Redesigning a nanobody against the ribosome hibernation protein YhbH

The starting design is a nanobody (VHH) with no dependable predicted position on its target, the ribosome hibernation protein YhbH from Cytophagales. All structures and binding outcomes here come from computation rather than experiment.

Target sequence: MKMIIETPNIKARKSLLDFVHEKVGKLEHLSDRIIEARVYLKVDKSDVTKNKVCEVKIVIPGDDLFASTQSNSFEDAVQQTVAALKHRIERWKNSNNKKLHETITPPQL

Starting nanobody: QLQLVESGGGLVQAGGSMRLSCAASRNIAISRMGWHRQAPGKQRELVAKIMDVTTNYADSVKGRFTISRDNTKNTVYLQMNSLKVEDTAVYYCAAQPFFSDEIYWGQGTQVTVSS

Backbone model:
Amino acid sequence: MKMIIETPNIKARKSLLDFVHEKVGKLEHLSDRIIEARVYLKVDKSDVTKNKVCEVKIVIPGDDLFASTQSNSFEDAVQQTVAALKHRIERWKNSNNKKLHETITPPQL
Amino acid sequence: QLQLVESGGGLVQAGGSMRLSCAASRNIAISRMGWHRQAPGKQRELVAKIMDVTTNYADSVKGRFTISRDNTKNTVYLQMNSLKVEDTAVYYCAAQPFFSDEIYWGQGTQVTVSS
């Protein structure tokens, strides 16, 4: 899995980047079909409190999975975003297994 | 580029309901969408924001307002229930595409709540 981390308009400490690599990198273990994870860390200028934003795109064959959360810290936003992607990756895997076993039945979305 | 057009505003009595719509000129599935408002003499404030899995609401509107989106119509909605006079403001739609610092604003729609 290729990982790209972008931190526009903030000075991300190495400890934060290492945290992202650790938490987002664990998503690779859910499927060997994950191609890329793109992580964007930014501050939401329109909010004066819970203004730390994490946005992640997971590239899979034929599609993309997205999650975004906002919190009072980047670490918390990263963890929440990873948790959401974990559920979406599992749903994507189950939908593909259903398609392989139930090729006549349209997928439920 | 990204254009936002609000509709649905107007005059409503306190305790009433109103639904605002925001039509986007491009795909919003990969954008953070939100509603802000500006009352006379006050600063613009966040009302509700929808990301793909999470929503955020200002404390003053929790339980009364619901933000939603229809990605097939590129439209975001704000359902406003149990309206109060203090909800009177110009309501603005906002969009921030994922992986971007750009924020796009609509021109606003007036909501007036009378007692």

Residues are numbered sequentially along each chain, without an antibody numbering scheme. Each design is built from, and compared with, the best so far, called the incumbent. Mutations are always in the nanobody, whose binding loops are CDR1, CDR2 and CDR3.

Q: D101N removes the charge from Asp101 in CDR3, which has no reliable contacts to assess. What follows?

A: The modelled interaction stays about the same. The nanobody still has no settled position, and the starting design remains the incumbent.

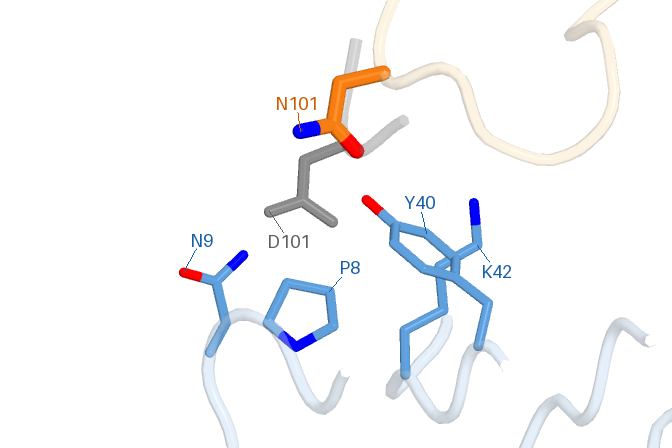
D101N, with the old side chain in gray, the new in orange, and target Pro8, Asn9, Tyr40 and Lys42 in blue. Dashes in these pictures mark polar contacts in a single prediction; a bond that most other predictions lack is treated as absent in the text.

Q: What about R32I in CDR1 with S100Q in CDR3, where the original contacts are equally uncertain?

A: The modelled interaction hardly changes, so neither is kept. Ile32 only grazes target Lys42 and Glu55, and Gln100 brushes target Tyr40 and Lys42, probably too lightly to help.

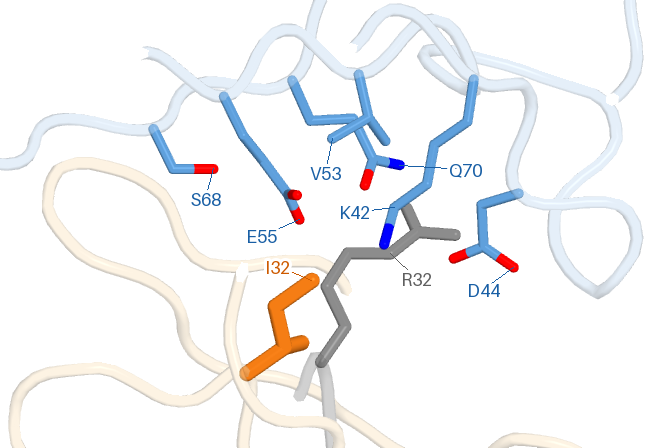
R32I near target Lys42, Asp44 and Glu55.

Q: R32G removes the side chain of that same Arg32 altogether. How does it fare?

A: The modelled interaction gets much stronger, and this design becomes the incumbent. Gly32 has no consistent contact with the target, so the benefit looks indirect. Glycine may clear an obstruction or let the loop bend in a way that arginine and isoleucine resist.

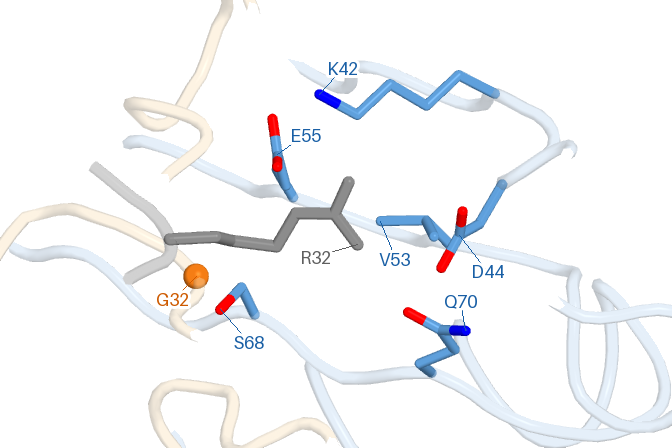
R32G near target Lys42, Glu55 and Ser68.

Q: G32R returns arginine to the contact-free position 32, while M51L replaces CDR2's Met51, which lies against target Ser68 and Thr69. What happens?

A: A much weaker modelled interaction results, and the incumbent stands. The nanobody can no longer be placed reliably. Arginine is the natural suspect, although this comparison alone cannot separate the mutations.

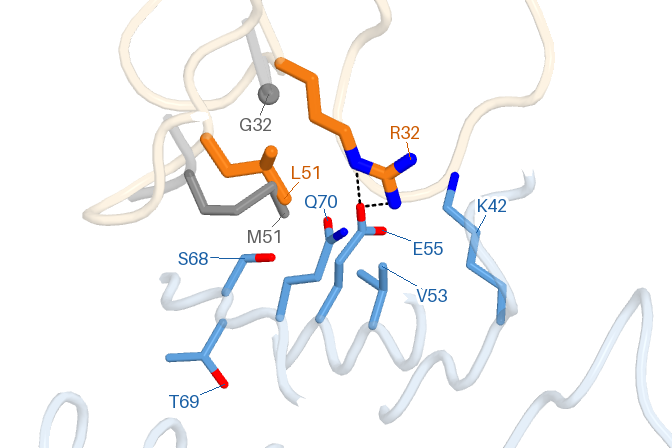
M51L and G32R with target Lys42, Glu55, Ser68 and Thr69.

Q: Suppose Met51, resting on target Ser68 and Thr69, takes a positive charge through M51R?

A: The modelled interaction gets stronger, and M51R is carried forward. Arg51 keeps both contacts, adds target Val53, forms salt bridges with Asp44 and Glu55, and hydrogen-bonds to Gln70. Pairing with these acids probably outweighs the like charge of target Lys42 nearby. Elsewhere, the backbone of binder Pro97 gains a hydrogen bond to Lys42, while binder Lys49, Asp52 and Val53 give up hydrogen bonds.

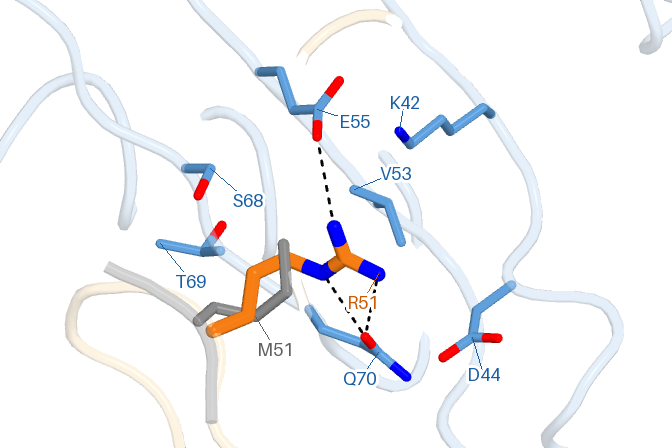
M51R among target Lys42, Asp44, Glu55 and Gln70.

Q: CDR2's Asp52 touches target Ser68, hydrogen-bonds to its backbone and forms a salt bridge with Arg88, while binder Asp101 hydrogen-bonds to target Asn9. What do D52L and D101S do together?

A: They make the modelled interaction much weaker and are dropped. Ser101 keeps the Asn9 bond, but Leu52 merely rests against target Ala67 and Ser68. Losing the polar contacts of Asp52 is the likelier cause, though neither mutation is tested alone.

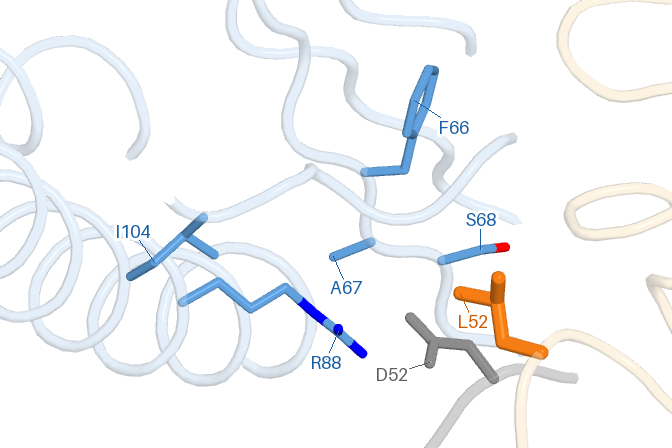
D52L beside target Ala67, Ser68 and Arg88.

Q: Asn27 in CDR1 has no regular partner on the target. What comes of N27Y?

A: The modelled interaction gets weaker, so Asn27 stays. Tyr27 skims target Thr105 and Pro106, and binder Ile30 gains contact with Pro106. These contacts do not explain the decline.

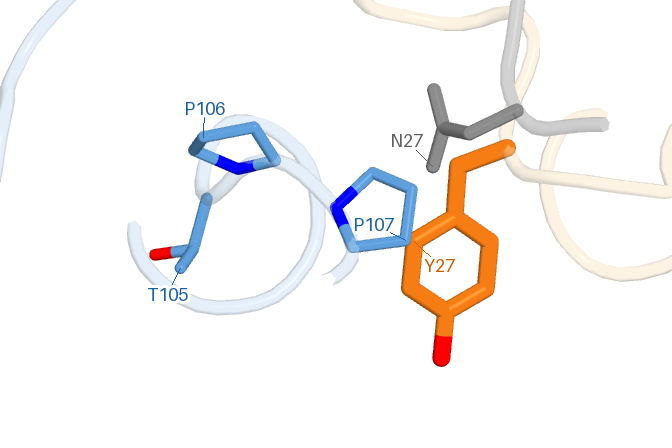
N27Y near target Thr105, Pro106 and Pro107.

Q: Arg51 pairs with target Asp44 and Glu55 and hydrogen-bonds to Gln70. How does the hydrophobic replacement R51L compare?

A: The modelled interaction is much weaker, and Arg51 is retained. Leu51 touches target Thr69 and Gln70 but cannot form salt bridges, which probably accounts for much of the loss. This design still has a defined position and differs from the G32R and M51L design only at residue 32, tying that earlier loss of placement to Arg32.

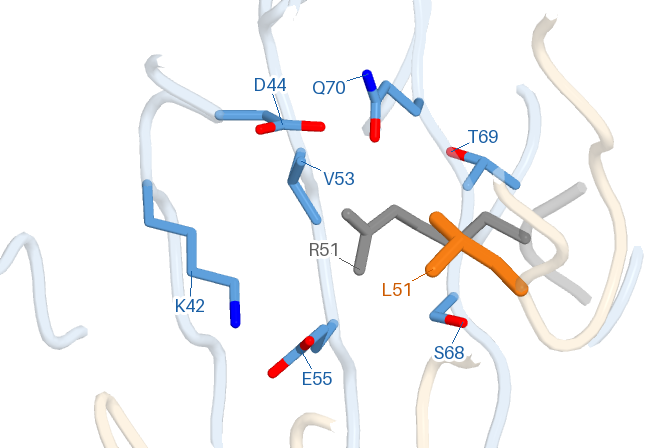
R51L with target Asp44, Glu55, Thr69 and Gln70.

Q: In CDR3, Asp101 hydrogen-bonds to target Asn9, and Ile103 leans on target Lys45 and Ser46. What is the effect of D101M with I103T?

A: The modelled interaction gets stronger, and both join the incumbent. Met101 lies against target Pro8, Asn9 and Lys42, Thr103 makes no lasting contact, and binder Pro97 loses its bond to Lys42. Flexible, nonpolar methionine may suit the proline ring and the lysine's carbon chain, but the credit belongs to the pair.

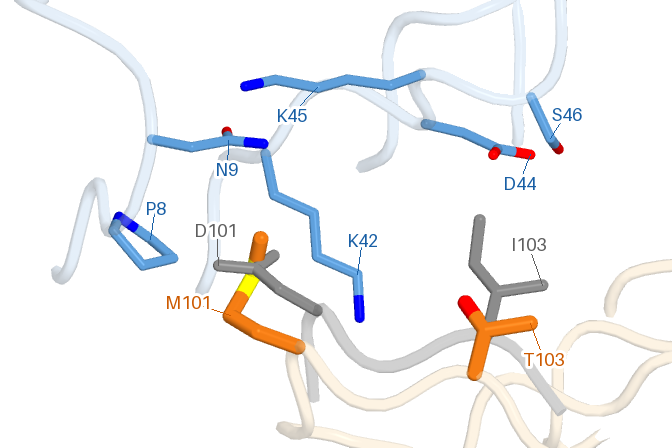
D101M and I103T with target Pro8, Asn9, Lys42, Lys45 and Ser46.

Q: Phe98 in CDR3 sits on the target's strand residues Glu55, Val56, Phe66 and Ser68. What if F98W enlarges the ring?

A: The result is a weaker modelled interaction, so Phe98 stays. Trp98 trades target Val56 for Ala67. Binder Asp52 and Phe99 gain contacts, but Arg51 loses its salt bridge to target Asp44, suggesting that the bulk shifts the interface at a cost.

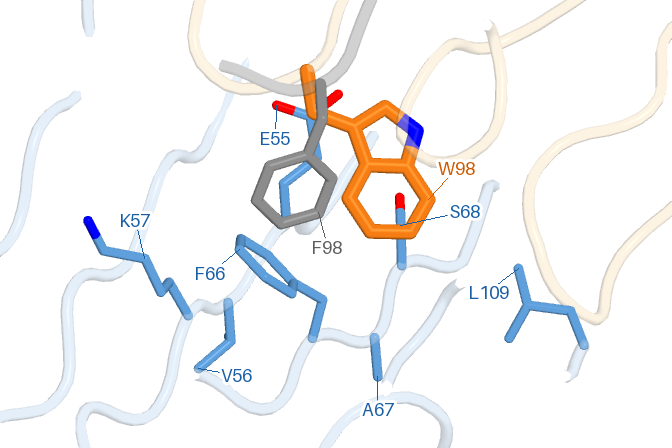
F98W against target Glu55, Val56, Phe66, Ala67 and Ser68.

Q: N27D puts a negative charge in place of Asn27, which has no stable target contact. Does it matter?

A: The modelled interaction is essentially unchanged, as is the incumbent. Asp27 finds no steady partner either, which probably explains the indifference.

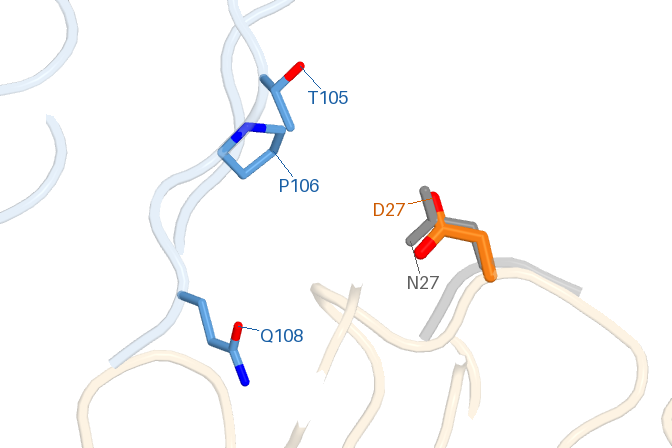
N27D near target Thr105, Pro106 and Gln108.

Q: The backbone of Ser100 hydrogen-bonds to target Lys42, and Met101 covers target Pro8, Asn9 and Lys42. How do S100W and M101H fare together?

A: The modelled interaction gets much weaker, and both are discarded. No trustworthy placement remains, so there are no new contacts to read. Adjacent rings may crowd the loop, but either mutation could be responsible.

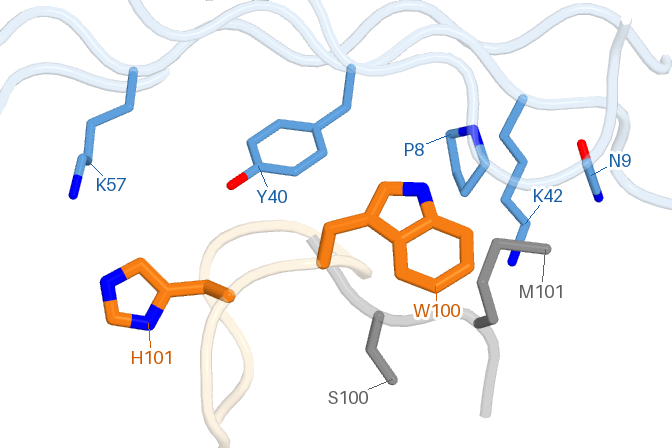
S100W and M101H with target Pro8, Asn9, Tyr40 and Lys42.

Q: R51I puts a branched side chain where Arg51 reaches target Asp44, Glu55 and Gln70. What results?

A: The modelled interaction weakens, and the incumbent holds. Ile51 touches only target Ser68, and binder Thr54 loses its contacts with target Thr69 and Gln70. Methionine, leucine and isoleucine all trail arginine, pointing to the value of its charge and reach.

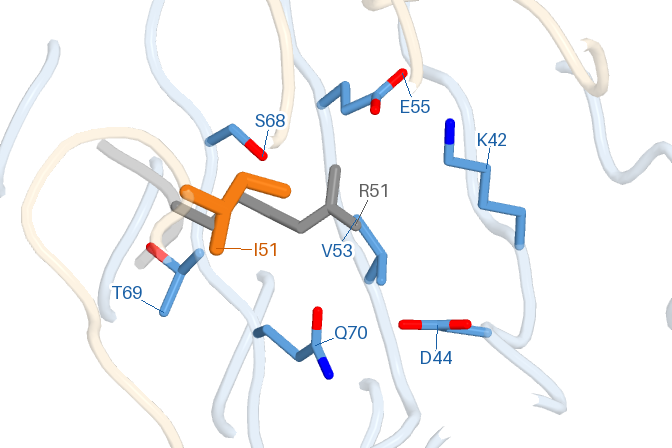
R51I among target Asp44, Glu55, Ser68 and Gln70.

Q: Phe98 contacts target Glu55, Val56, Phe66 and Ser68. Its neighbour Phe99 contacts target Arg38, Tyr40, Glu55 and Lys57, with a backbone hydrogen bond to Glu55. What happens with F98S plus F99W?

A: A much weaker modelled interaction rules out the pair, and the nanobody's position becomes uncertain. Serine may leave a gap, tryptophan may be too large, or both.

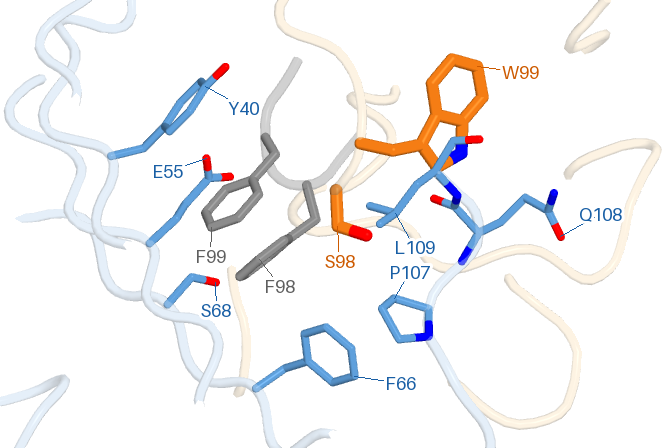
F98S and F99W, laid onto the incumbent's pose, with target Tyr40, Glu55, Phe66 and Ser68.

Q: M101Y brings an aromatic ring to where Met101 meets target Pro8, Asn9 and Lys42. How does that go?

A: The modelled interaction gets weaker, so Met101 remains. Tyr101 keeps Pro8 and Lys42 but exchanges Asn9 for target Tyr40. A rigid ring may follow this surface less well than a flexible chain.

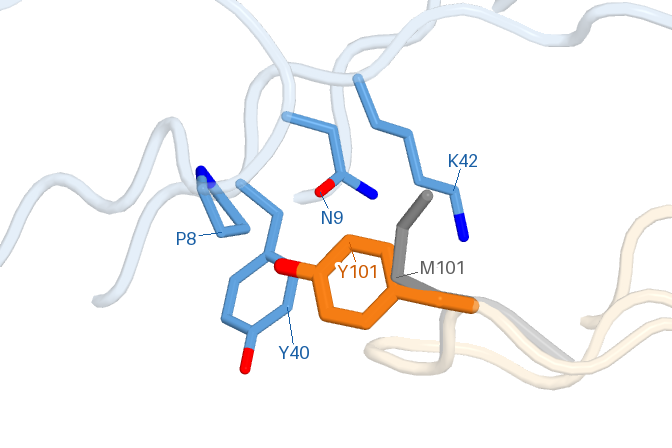
M101Y beside target Pro8, Asn9, Tyr40 and Lys42.

Q: What if F98L replaces the ring lying on target Glu55, Val56, Phe66 and Ser68 with a smaller hydrophobic group?

A: The modelled interaction is about level, and the incumbent keeps Phe98. Leu98 holds on to Glu55 and Phe66. Binder Ser31 gains hydrogen bonds to target Glu55 and Ser68, and binder Lys49 a salt bridge to target Asp47, perhaps offsetting contacts lost here and at binder Ile30 and Asn56.

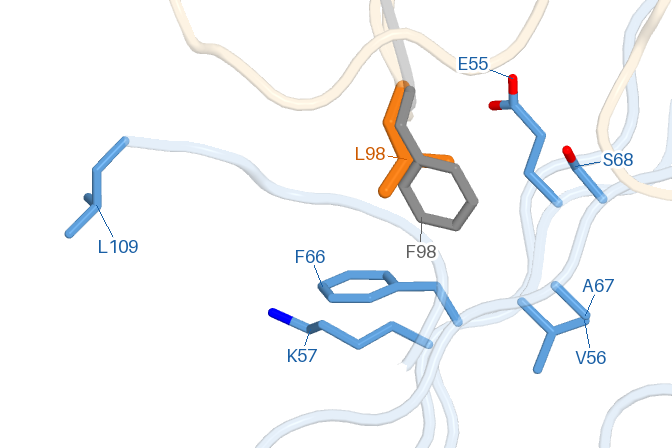
F98L against target Glu55, Val56, Phe66 and Ser68.

Q: And the same exchange next door, F99L, where Phe99 meets target Arg38, Tyr40, Glu55 and Lys57?

A: Here the modelled interaction gets weaker, and Phe99 stays. Leu99 keeps the backbone bond to Glu55, but packs against Tyr40 alone. The broad ring probably spans the long target side chains in a way leucine cannot.

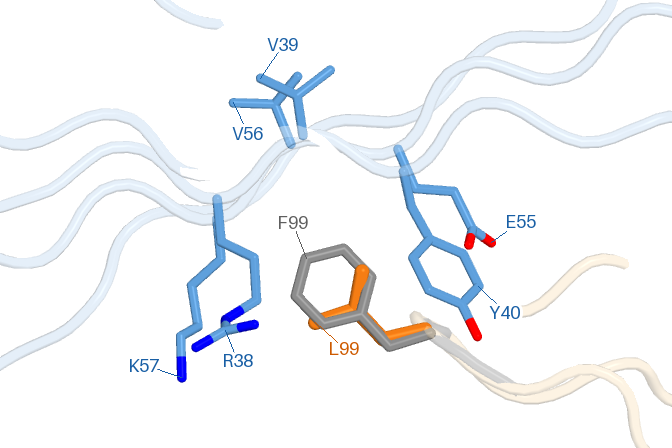
F99L with target Arg38, Tyr40, Glu55 and Lys57.

Q: N27T swaps the unengaged Asn27 for another small polar residue. What changes?

A: The modelled interaction shows no real change, and the mutation is not adopted. Thr27 likewise has no persistent target contact, so it probably has little to contribute.

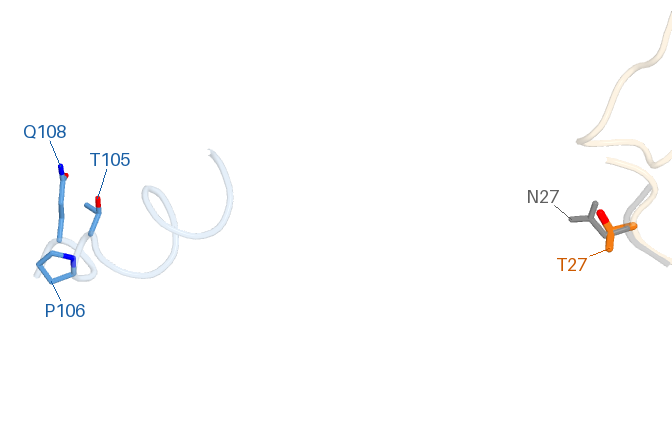
N27T near target Thr105, Pro106 and Gln108.

The best design overall carries R32G, M51R, D101M and I103T. Its modelled interaction is much stronger than that of the starting design, and its interface is predicted with confidence.

Final nanobody: QLQLVESGGGLVQAGGSMRLSCAASRNIAISGMGWHRQAPGKQRELVAKIRDVTTNYADSVKGRFTISRDNTKNTVYLQMNSLKVEDTAVYYCAAQPFFSMETYWGQGTQVTVSS

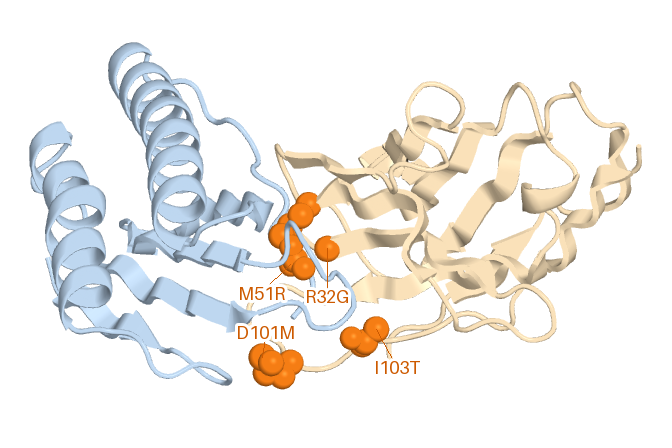
The final complex, with the target in pale blue, the binder in pale orange and side chains that differ from the start as orange spheres.

The predictions favor a binder that covers the target's strands with CDR2 and CDR3. In CDR2, they favor long, positive Arg51 for target Asp44 and Glu55, and probably acidic Asp52 for target Arg88 and the Ser68 backbone. Binder Lys49, Thr54, Asn56 and Gln96 add polar contacts, though their importance is untested.

In CDR3, the preference is for phenylalanine or leucine at 98 against target Glu55 and Phe66, and phenylalanine at 99 across target Arg38, Tyr40 and Lys57. Binder Ser100 offers its backbone to target Lys42. Flexible Met101, introduced alongside Thr103, fares better than tyrosine by target Pro8 and Asn9. In CDR1, glycine is favored at 32 despite making no steady contact, while none of the replacements at 27 helps.

The predictions argue against arginine at 32, hydrophobic replacements for Arg51 and probably Asp52, and bulkier rings within positions 98 to 101.